# A two-helix minibinder against a DUF7793 protein

The target is a DUF7793 domain-containing protein from Sandaracinus amylolyticus: MSLEPDVTRWALLGSTSNAHFYEIEPRVIAIVPHERSIDDERTARESVELQHAHWRARGARGGAIVFMDRLVDQRPGARKVYTSVPDPALITCFALVGGTVFGRAAASVFLGLTRPSAPTRVFATYESALEWVRSVNG

The starting binder has 69 residues: NKKKKIKELEKRIEKALKRIEELAEELEKAEKSPNPDPETIKEIKKKMEEASKLVWALFRKMYKVLDEQ

The two are predicted to dock like this:
Amino acid sequence: MSLEPDVTRWALLGSTSNAHFYEIEPRVIAIVPHERSIDDERTARESVELQHAHWRARGARGGAIVFMDRLVDQRPGARKVYTSVPDPALITCFALVGGTVFGRAAASVFLGLTRPSAPTRVFATYESALEWVRSVNG
Amino acid sequence: NKKKKIKELEKRIEKALKRIEELAEELEKAEKSPNPDPETIKEIKKKMEEASKLVWALFRKMYKVLDEQ
């Protein structure tokens, strides 16, 4: 079973130091961390700022699907950013995808230790995450 | 072999995940108490941080096993 999302169908929106960002559809983006990367305060801030810039440029609100299997650590500073910096006028939700039990555990750790400012849920599959993000977006 | 090592790590991470879910439930109850005790909340968060470090260590160990010849 492949742990890699198939990004060839998505337009690249940009990159931070630890992830590529793609447009899945007008109100849904994919966040694809670099293989075995670390998420810390700096990378989390870069990520939220890129998402905010994207939604401001479009005059819209949207959600993000994050592929958690690709991370190998997430530092407390990252959780602090996700608790306080996301702007609900711009970001509707975070869907955390773990295709392996490791990725789901990482997502659950994040959710349990963080009170994210946007609605956040954990999914085993991209398809279920996409369905949920669409429902949140209305 | 790699498959056996990965399955053993999966069992350990599932156990750690259950521990974190229990601590998250404790934290929610402590935070929603009519008179929240900051020291109790701090202790639960400390335990959750320790469990989190274990989860990430197991995740990194999984990748180390995948890199073996």
């Amino acid at each position: 079973m492949s742990l890699e999302p198939d990004v060839t169908r998505w337009a690249l929106l940009g990159s931070t130091s630890n992830a590529h960002f793609y447009e899945i559809e007008p109100r849904v983006i994919a966040i694809v961390p670099h293989e075995r990367s670390i998420d810390d305060e700096r990378t989390a801030r870069e990520s939220v700022e890129l998402q905010h810039a994207h939604w401001r440029a479009r005059g819209a609100r949207g959600g993000a699907i994050v592929f958690m299997d690709r991370l190998v650590d997430q530092r407390p500073g990252a959780r602090k950013v996700y608790t306080s910096v996301p702007d609900p006028a711009l970001i509707t939700c975070f869907a955390l995808v773990g295709g392996t039990v490791f990725g789901r555990a990482a997502a659950s750790v994040f959710l349990g230790l963080t009170r994210p400012s946007a609605p956040t849920r954990v999914f085993a599959t991209y398809e279920s995450a996409l369905e949920w993000v669409r429902s949140v977006n209305g | 072999n790699k498959k056996k090592k990965i399955k053993e790590l999966e069992k350990r991470i599932e156990k750690a995940l259950k521990r974190i879910e229990e601590l998250a439930e404790e934290l929610e109850k402590a935070e929603k108490s009519p008179n929240p005790d900051p020291e109790t909340i701090k202790e639960i968060k400390k335990k959750m941080e320790e469990a989190s470090k274990l989860v990430w260590a197991l995740f990194r160990k999984m990748y180390k096993v995948l890199d073996e010849q």

The site centers on a helical stretch of the target bearing V101, F102, A105, A106, V109 and L113. Both binder helices lie against this nonpolar surface. Helix 2 also covers the target's D69 to Q74 loop, and the target's R36, D73, R79 and R115 form salt bridges with the binder.

Every structure and outcome here reflects a computed view of the interface, not a laboratory measurement. Substitutions are always in the binder, and each mutant is compared with the parent sequence, meaning the best design so far.

## Around the target's F102 and the neighboring loop

The mutant with E28->A and Y63->F is predicted to bind the target far worse. It has no reliable docked position. In the parent, E28 makes no lasting contact, while Y63 rests on target R36 and V72 and hydrogen-bonds to the backbone of target D69. Losing the tyrosine hydroxyl is a plausible cause, though the substitutions are not separated.

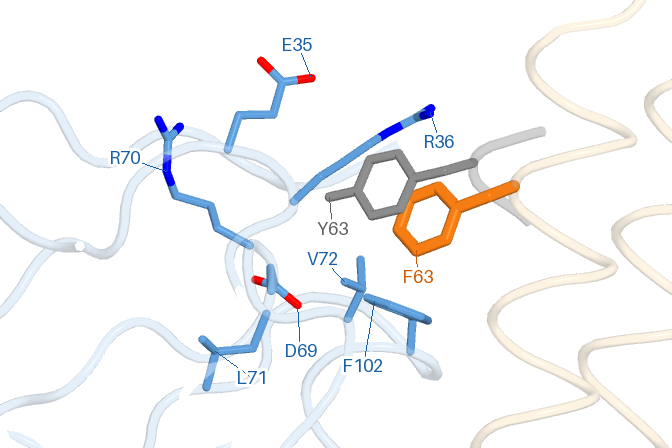
Y63->F near target R36, D69 and V72, with the old side chain gray, the new one orange and target residues blue. Dashes in these pictures mark polar contacts in a single prediction; the discussion ignores those that don't recur across predictions.

With I20->N and M62->W, affinity is expected to increase greatly. On helix 1, N20 keeps the contact with target V109 and adds a hydrogen bond to the backbone of target S108. On helix 2, methionine meets only target F102, whereas the broad indole also reaches target L3 and T100. Binder Y63 picks up L3 too. Either substitution could carry the gain, and both enter the parent sequence.

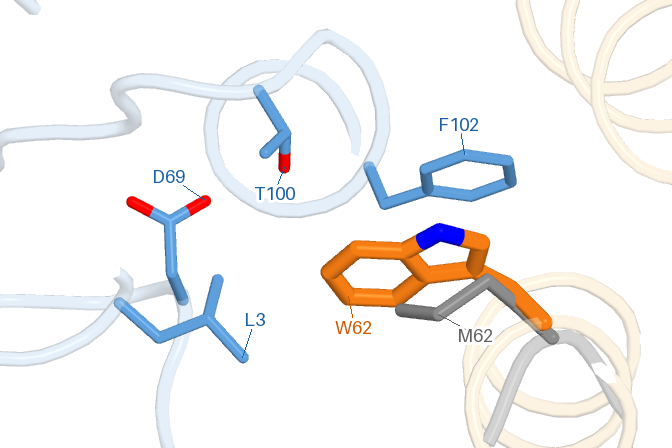
M62->W beside target L3, T100 and F102.

The model suggests that L9->W with W56->T leaves affinity far lower than before. The binder cannot be placed with confidence. The parent's L9 touches target F102, and its W56 spans target L71 to Q74 and A106. Threonine probably cannot cover that loop, and tryptophan at position 9 may crowd F102.

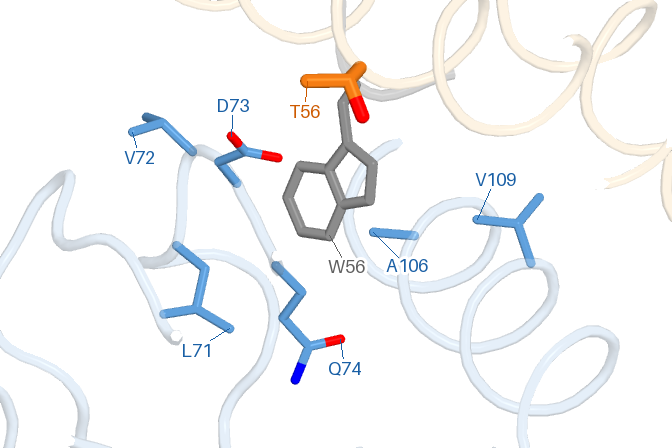
W56->T, laid onto the parent's pose, beside target L71 to Q74 and A106.

The binder bearing L58->W and L66->W falls far short of the parent in the prediction. Again, no dependable pose emerges. L58 only grazes target F102 and L66 has no steady partner, so lost contacts explain little. The bulky rings may instead disturb the binder's own packing.

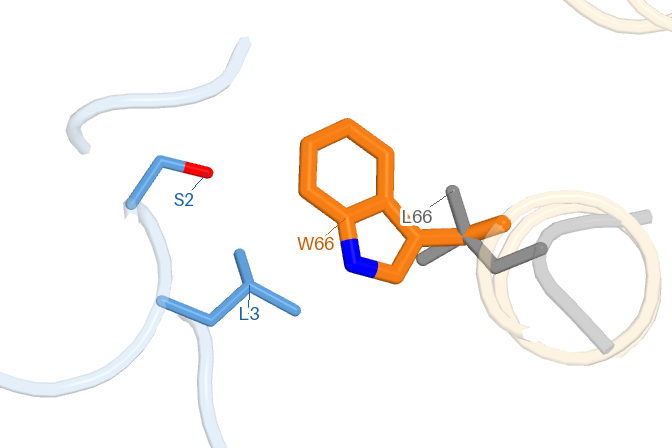
L66->W near target S2 and L3.

## The center of helix 2

The F59->I mutant is predicted to bind better. Phenylalanine touches target D69, F102, G103 and A106, while isoleucine keeps just F102 and A106. The smaller side chain may fit more comfortably between the target's helix and loop. I59 is carried forward.

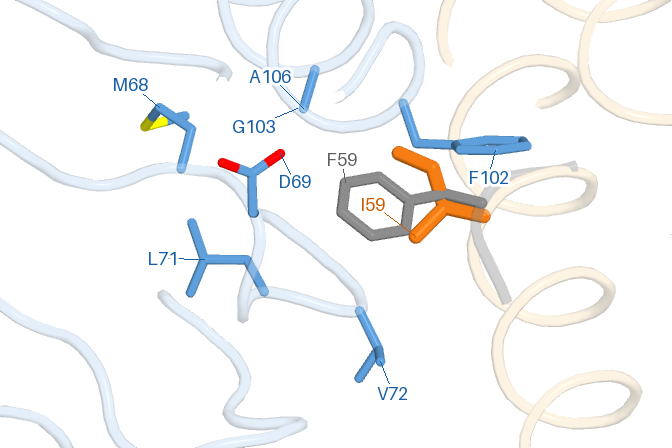
F59->I among target D69, F102, G103 and A106.

After I59->M, computed affinity stays about the same. Methionine meets the same target residues, F102 and A106, suggesting that either aliphatic shape serves. Binder Y63 gains a contact with target E35 without evident benefit, and the parent keeps I59.

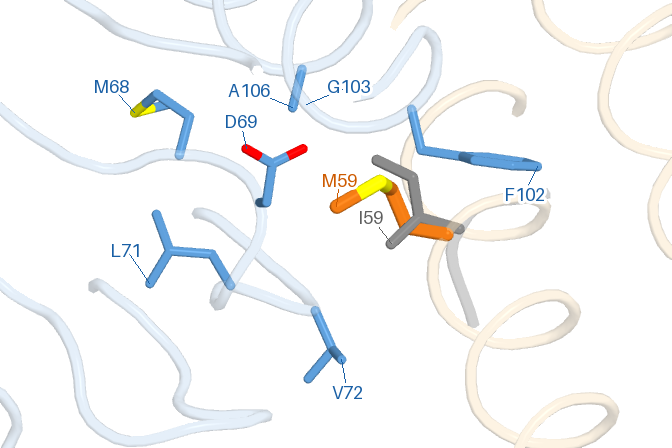
I59->M beside target F102 and A106.

The model puts affinity far lower with I59->W. The indole reaches target D69, L71, V72, F102 and G103 and hydrogen-bonds to the L71 backbone, but leaves A106. Elsewhere, binder L9 loses target F102, binder E49 loses target L113, and binder E31 loses its salt bridge to target R115. An oversized ring here seems to shift the whole binder.

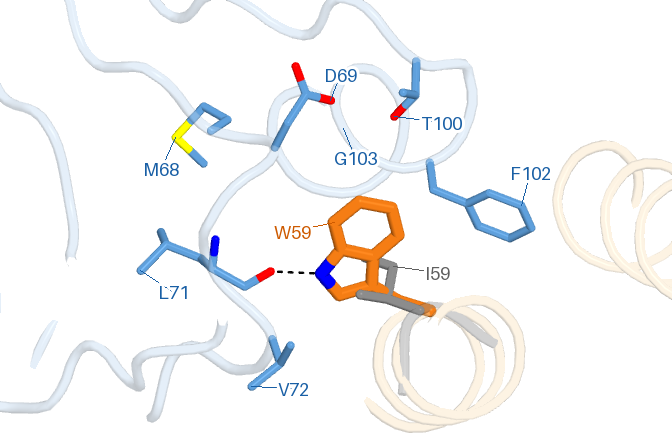
I59->W among target D69, L71, V72 and F102.

The binder bearing S52->A is predicted to perform like the parent. Both side chains sit against target V109, so the hydroxyl appears dispensable. S52 stays.

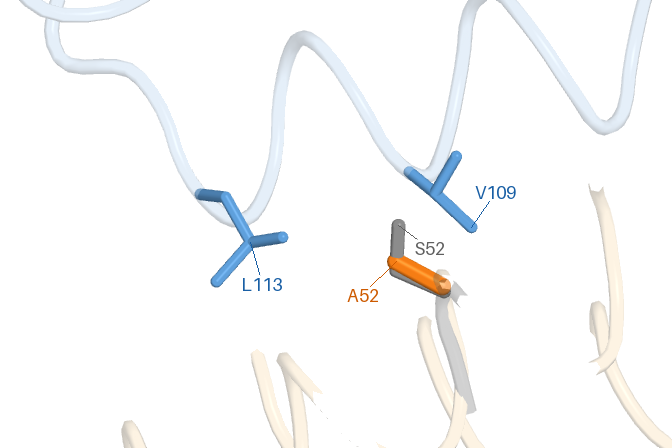
S52->A near target V109 and L113.

## The face of helix 1 and the aromatics of helix 2

The mutant with L9->I and L17->I is modelled as binding far worse. Position 9 still touches target F102 and position 17 still touches target A105, so the contacts do not explain the drop. Isoleucine branches close to the backbone, which may suit one or both sites poorly.

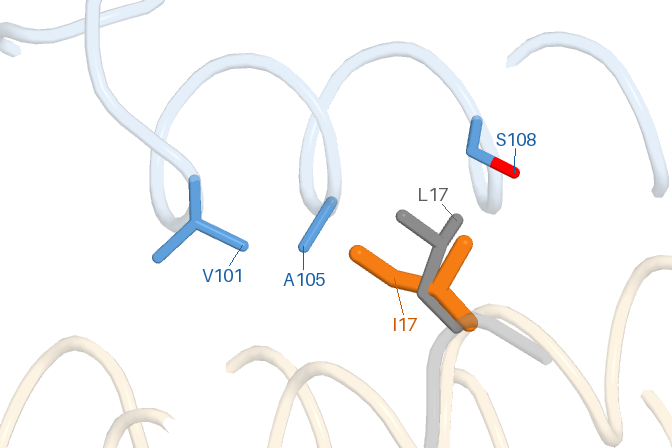
L17->I near target V101, A105 and S108.

With L17->I and W56->F, expected affinity decreases sharply. I17 retains target A105, but the smaller ring at 56 gives up target L71. Binder I59 gains target V72, while binder W62 and Y63 lose target T100 and L3, respectively. L17->I is common to this drop and the previous one, though it is not isolated.

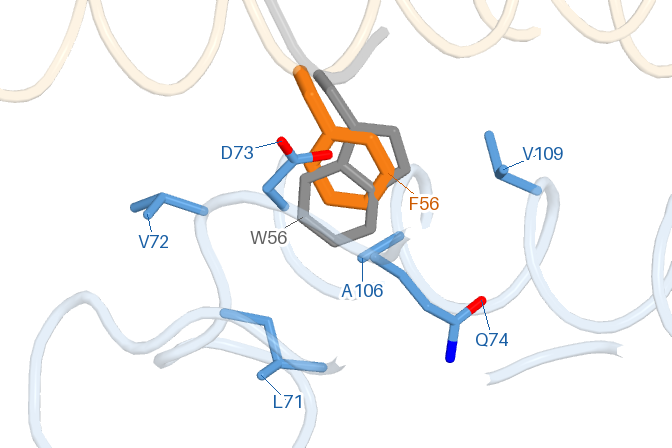
W56->F against target L71 to Q74 and A106.

The model suggests that S52->A with W56->F leaves affinity about where it was. A52 keeps target V109, F56 again lacks target L71, and binder I59 reaches target V72, perhaps compensating. This tolerance points to L17->I as the main liability in the previous mutant. The parent is unchanged.

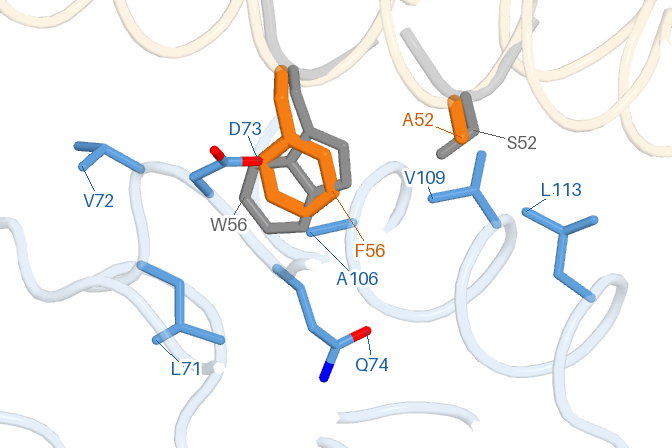
W56->F and S52->A beside target L71 to Q74, V109 and L113.

The binder bearing W62->Y roughly matches the parent in the prediction. Tyrosine holds target F102 but loses target L3 and T100, so an aromatic ring on F102 may be enough. W62 is retained.

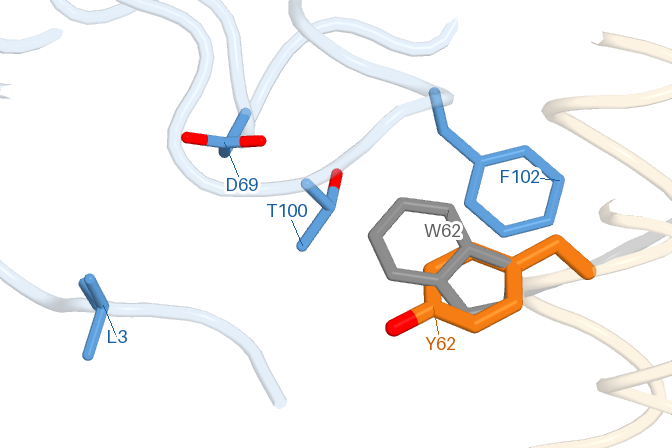
W62->Y near target L3, T100 and F102.

## The target's L113 patch and L71 to Q74 segment

The mutant with K47->Q and M48->L is predicted to bind worse. Neither residue at position 47 engages the target steadily. M48 lies across target G112 and L113, whereas leucine reaches only L113. Methionine's longer, flexible chain may better cover the surface that glycine leaves open.

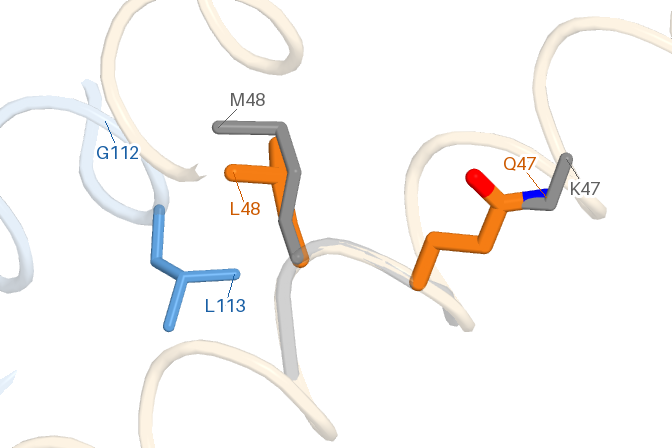
M48->L and K47->Q with target G112 and L113.

With E26->Q and W56->F, affinity is expected to stay put. Position 26 has no stable target contact either way. F56 loses target L71 as binder I59 gains target V72. Binder E49 also loses target L113, and binder R60 its salt bridge to target D73, at little apparent cost. Neither substitution is kept.

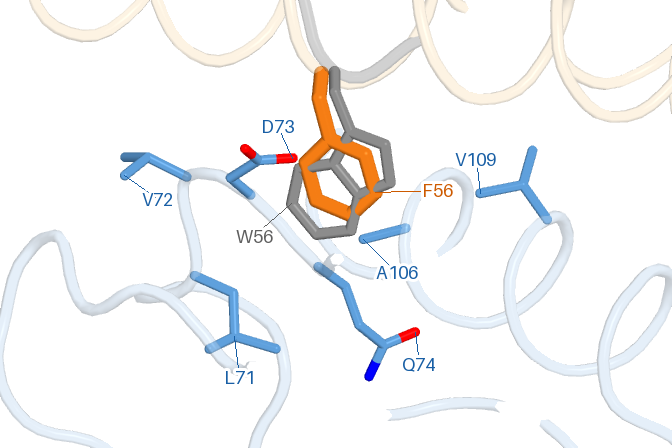
W56->F near target L71, V72, D73 and Q74.

The model indicates that M48->L with W56->F leaves affinity much lower. There is no trustworthy pose from which to read contacts. Earlier mutants suggest that these substitutions give up target G112 and L71, and loosening both patches together may be too much.

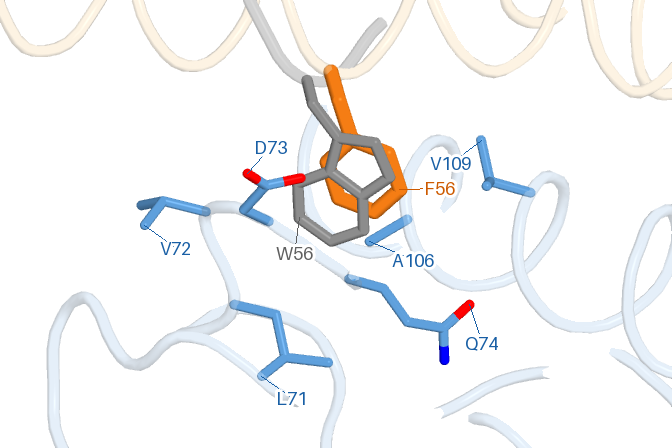
W56->F with target L71 to Q74, A106 and V109.

## Along the target's V101 to S108 stretch

The binder bearing L17->K and K45->I is predicted to outperform the parent. Where leucine touches only target A105, lysine extends along target R104, A105 and S108. Binder N20 and E21 gain hydrogen bonds to S108, while position 45 merely brushes target L113 before and after. Lysine's long stem and polar tip plausibly suit this edge, although I45 may contribute. Both substitutions join the parent sequence.

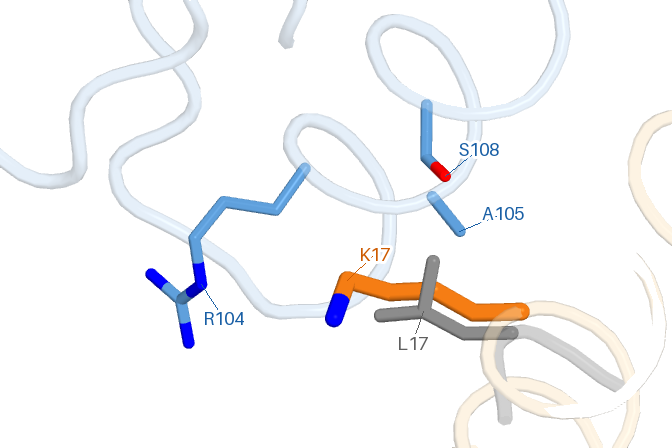
L17->K beside target R104, A105 and S108.

The mutant with W56->F alone is computed to bind worse than this parent. The familiar trade recurs, with F56 losing target L71 and binder I59 gaining target V72, and binder N20 also loses its new bond to target S108. Tolerance of phenylalanine apparently depends on the surrounding sequence. W56 stays.

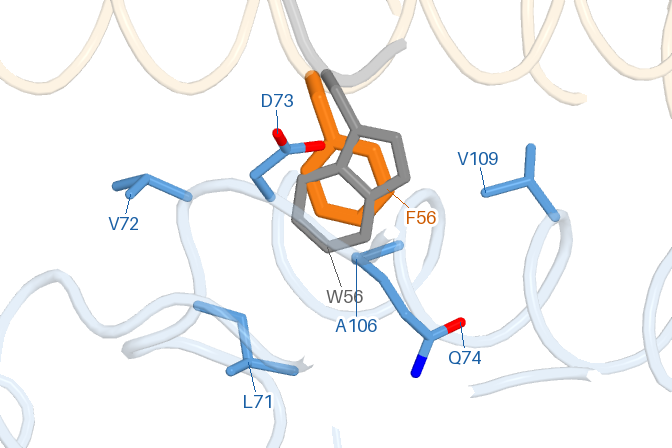
W56->F beside target L71, V72 and A106.

With I13->V and E21->D, predicted affinity increases. V13 keeps target V101 and F102 but releases A105. D21 only skims target S108, to which E21 hydrogen-bonds in the parent, and binder N20 loses its added S108 bond while keeping the one to the backbone. These losses do not explain the gain. Both substitutions are carried forward.

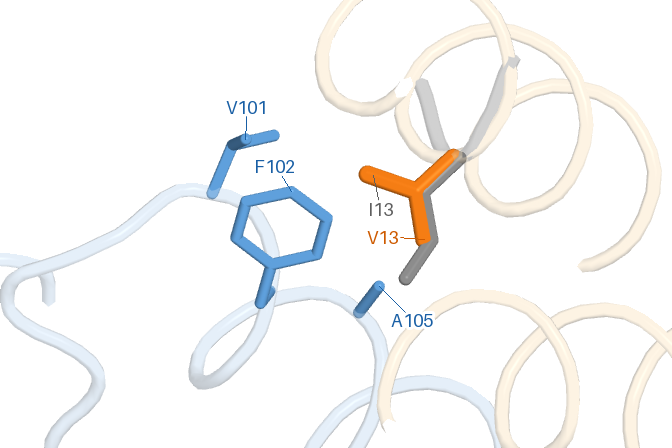
I13->V near target V101, F102 and A105.

## The whole interface

The best design combines I13->V, L17->K, I20->N, E21->D, K45->I, F59->I and M62->W. Its interface is modelled with confidence, and it is predicted to bind far better than the starting binder.

Its sequence is: NKKKKIKELEKRVEKAKKRNDELAEELEKAEKSPNPDPETIKEIIKKMEEASKLVWALIRKWYKVLDEQ

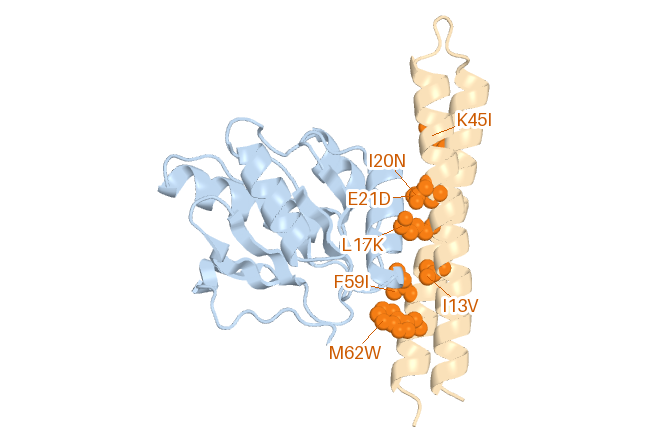
The final complex, with the target pale blue, the binder pale orange and side chains that differ from the start as orange spheres.

The predictions favor nonpolar cover around the target's F102, supplied by binder L9, V13, a medium aliphatic residue at 59 and an aromatic at 62. Against the target's loop they favor tryptophan at 56, for which phenylalanine only sometimes suffices, and tyrosine at 63 with its bond to the target backbone. A small residue at 52 suits target V109, and methionine at 48 appears to suit target G112 and L113.

Near target S108, the favored designs carry long or polar side chains, K17 and N20, though each arrives with a second substitution. Binder E31, E49, R60 and D67 pair with target R115, R79, D73 and R36, respectively, but are never varied.

The predictions disfavor tryptophan at 59. On the evidence of paired substitutions, they also argue against isoleucine at 17, leucine at 48, threonine at 56, phenylalanine at 63, and tryptophan at 9, 58 or 66. At this site, fit appears to matter more than how much of the target a side chain touches.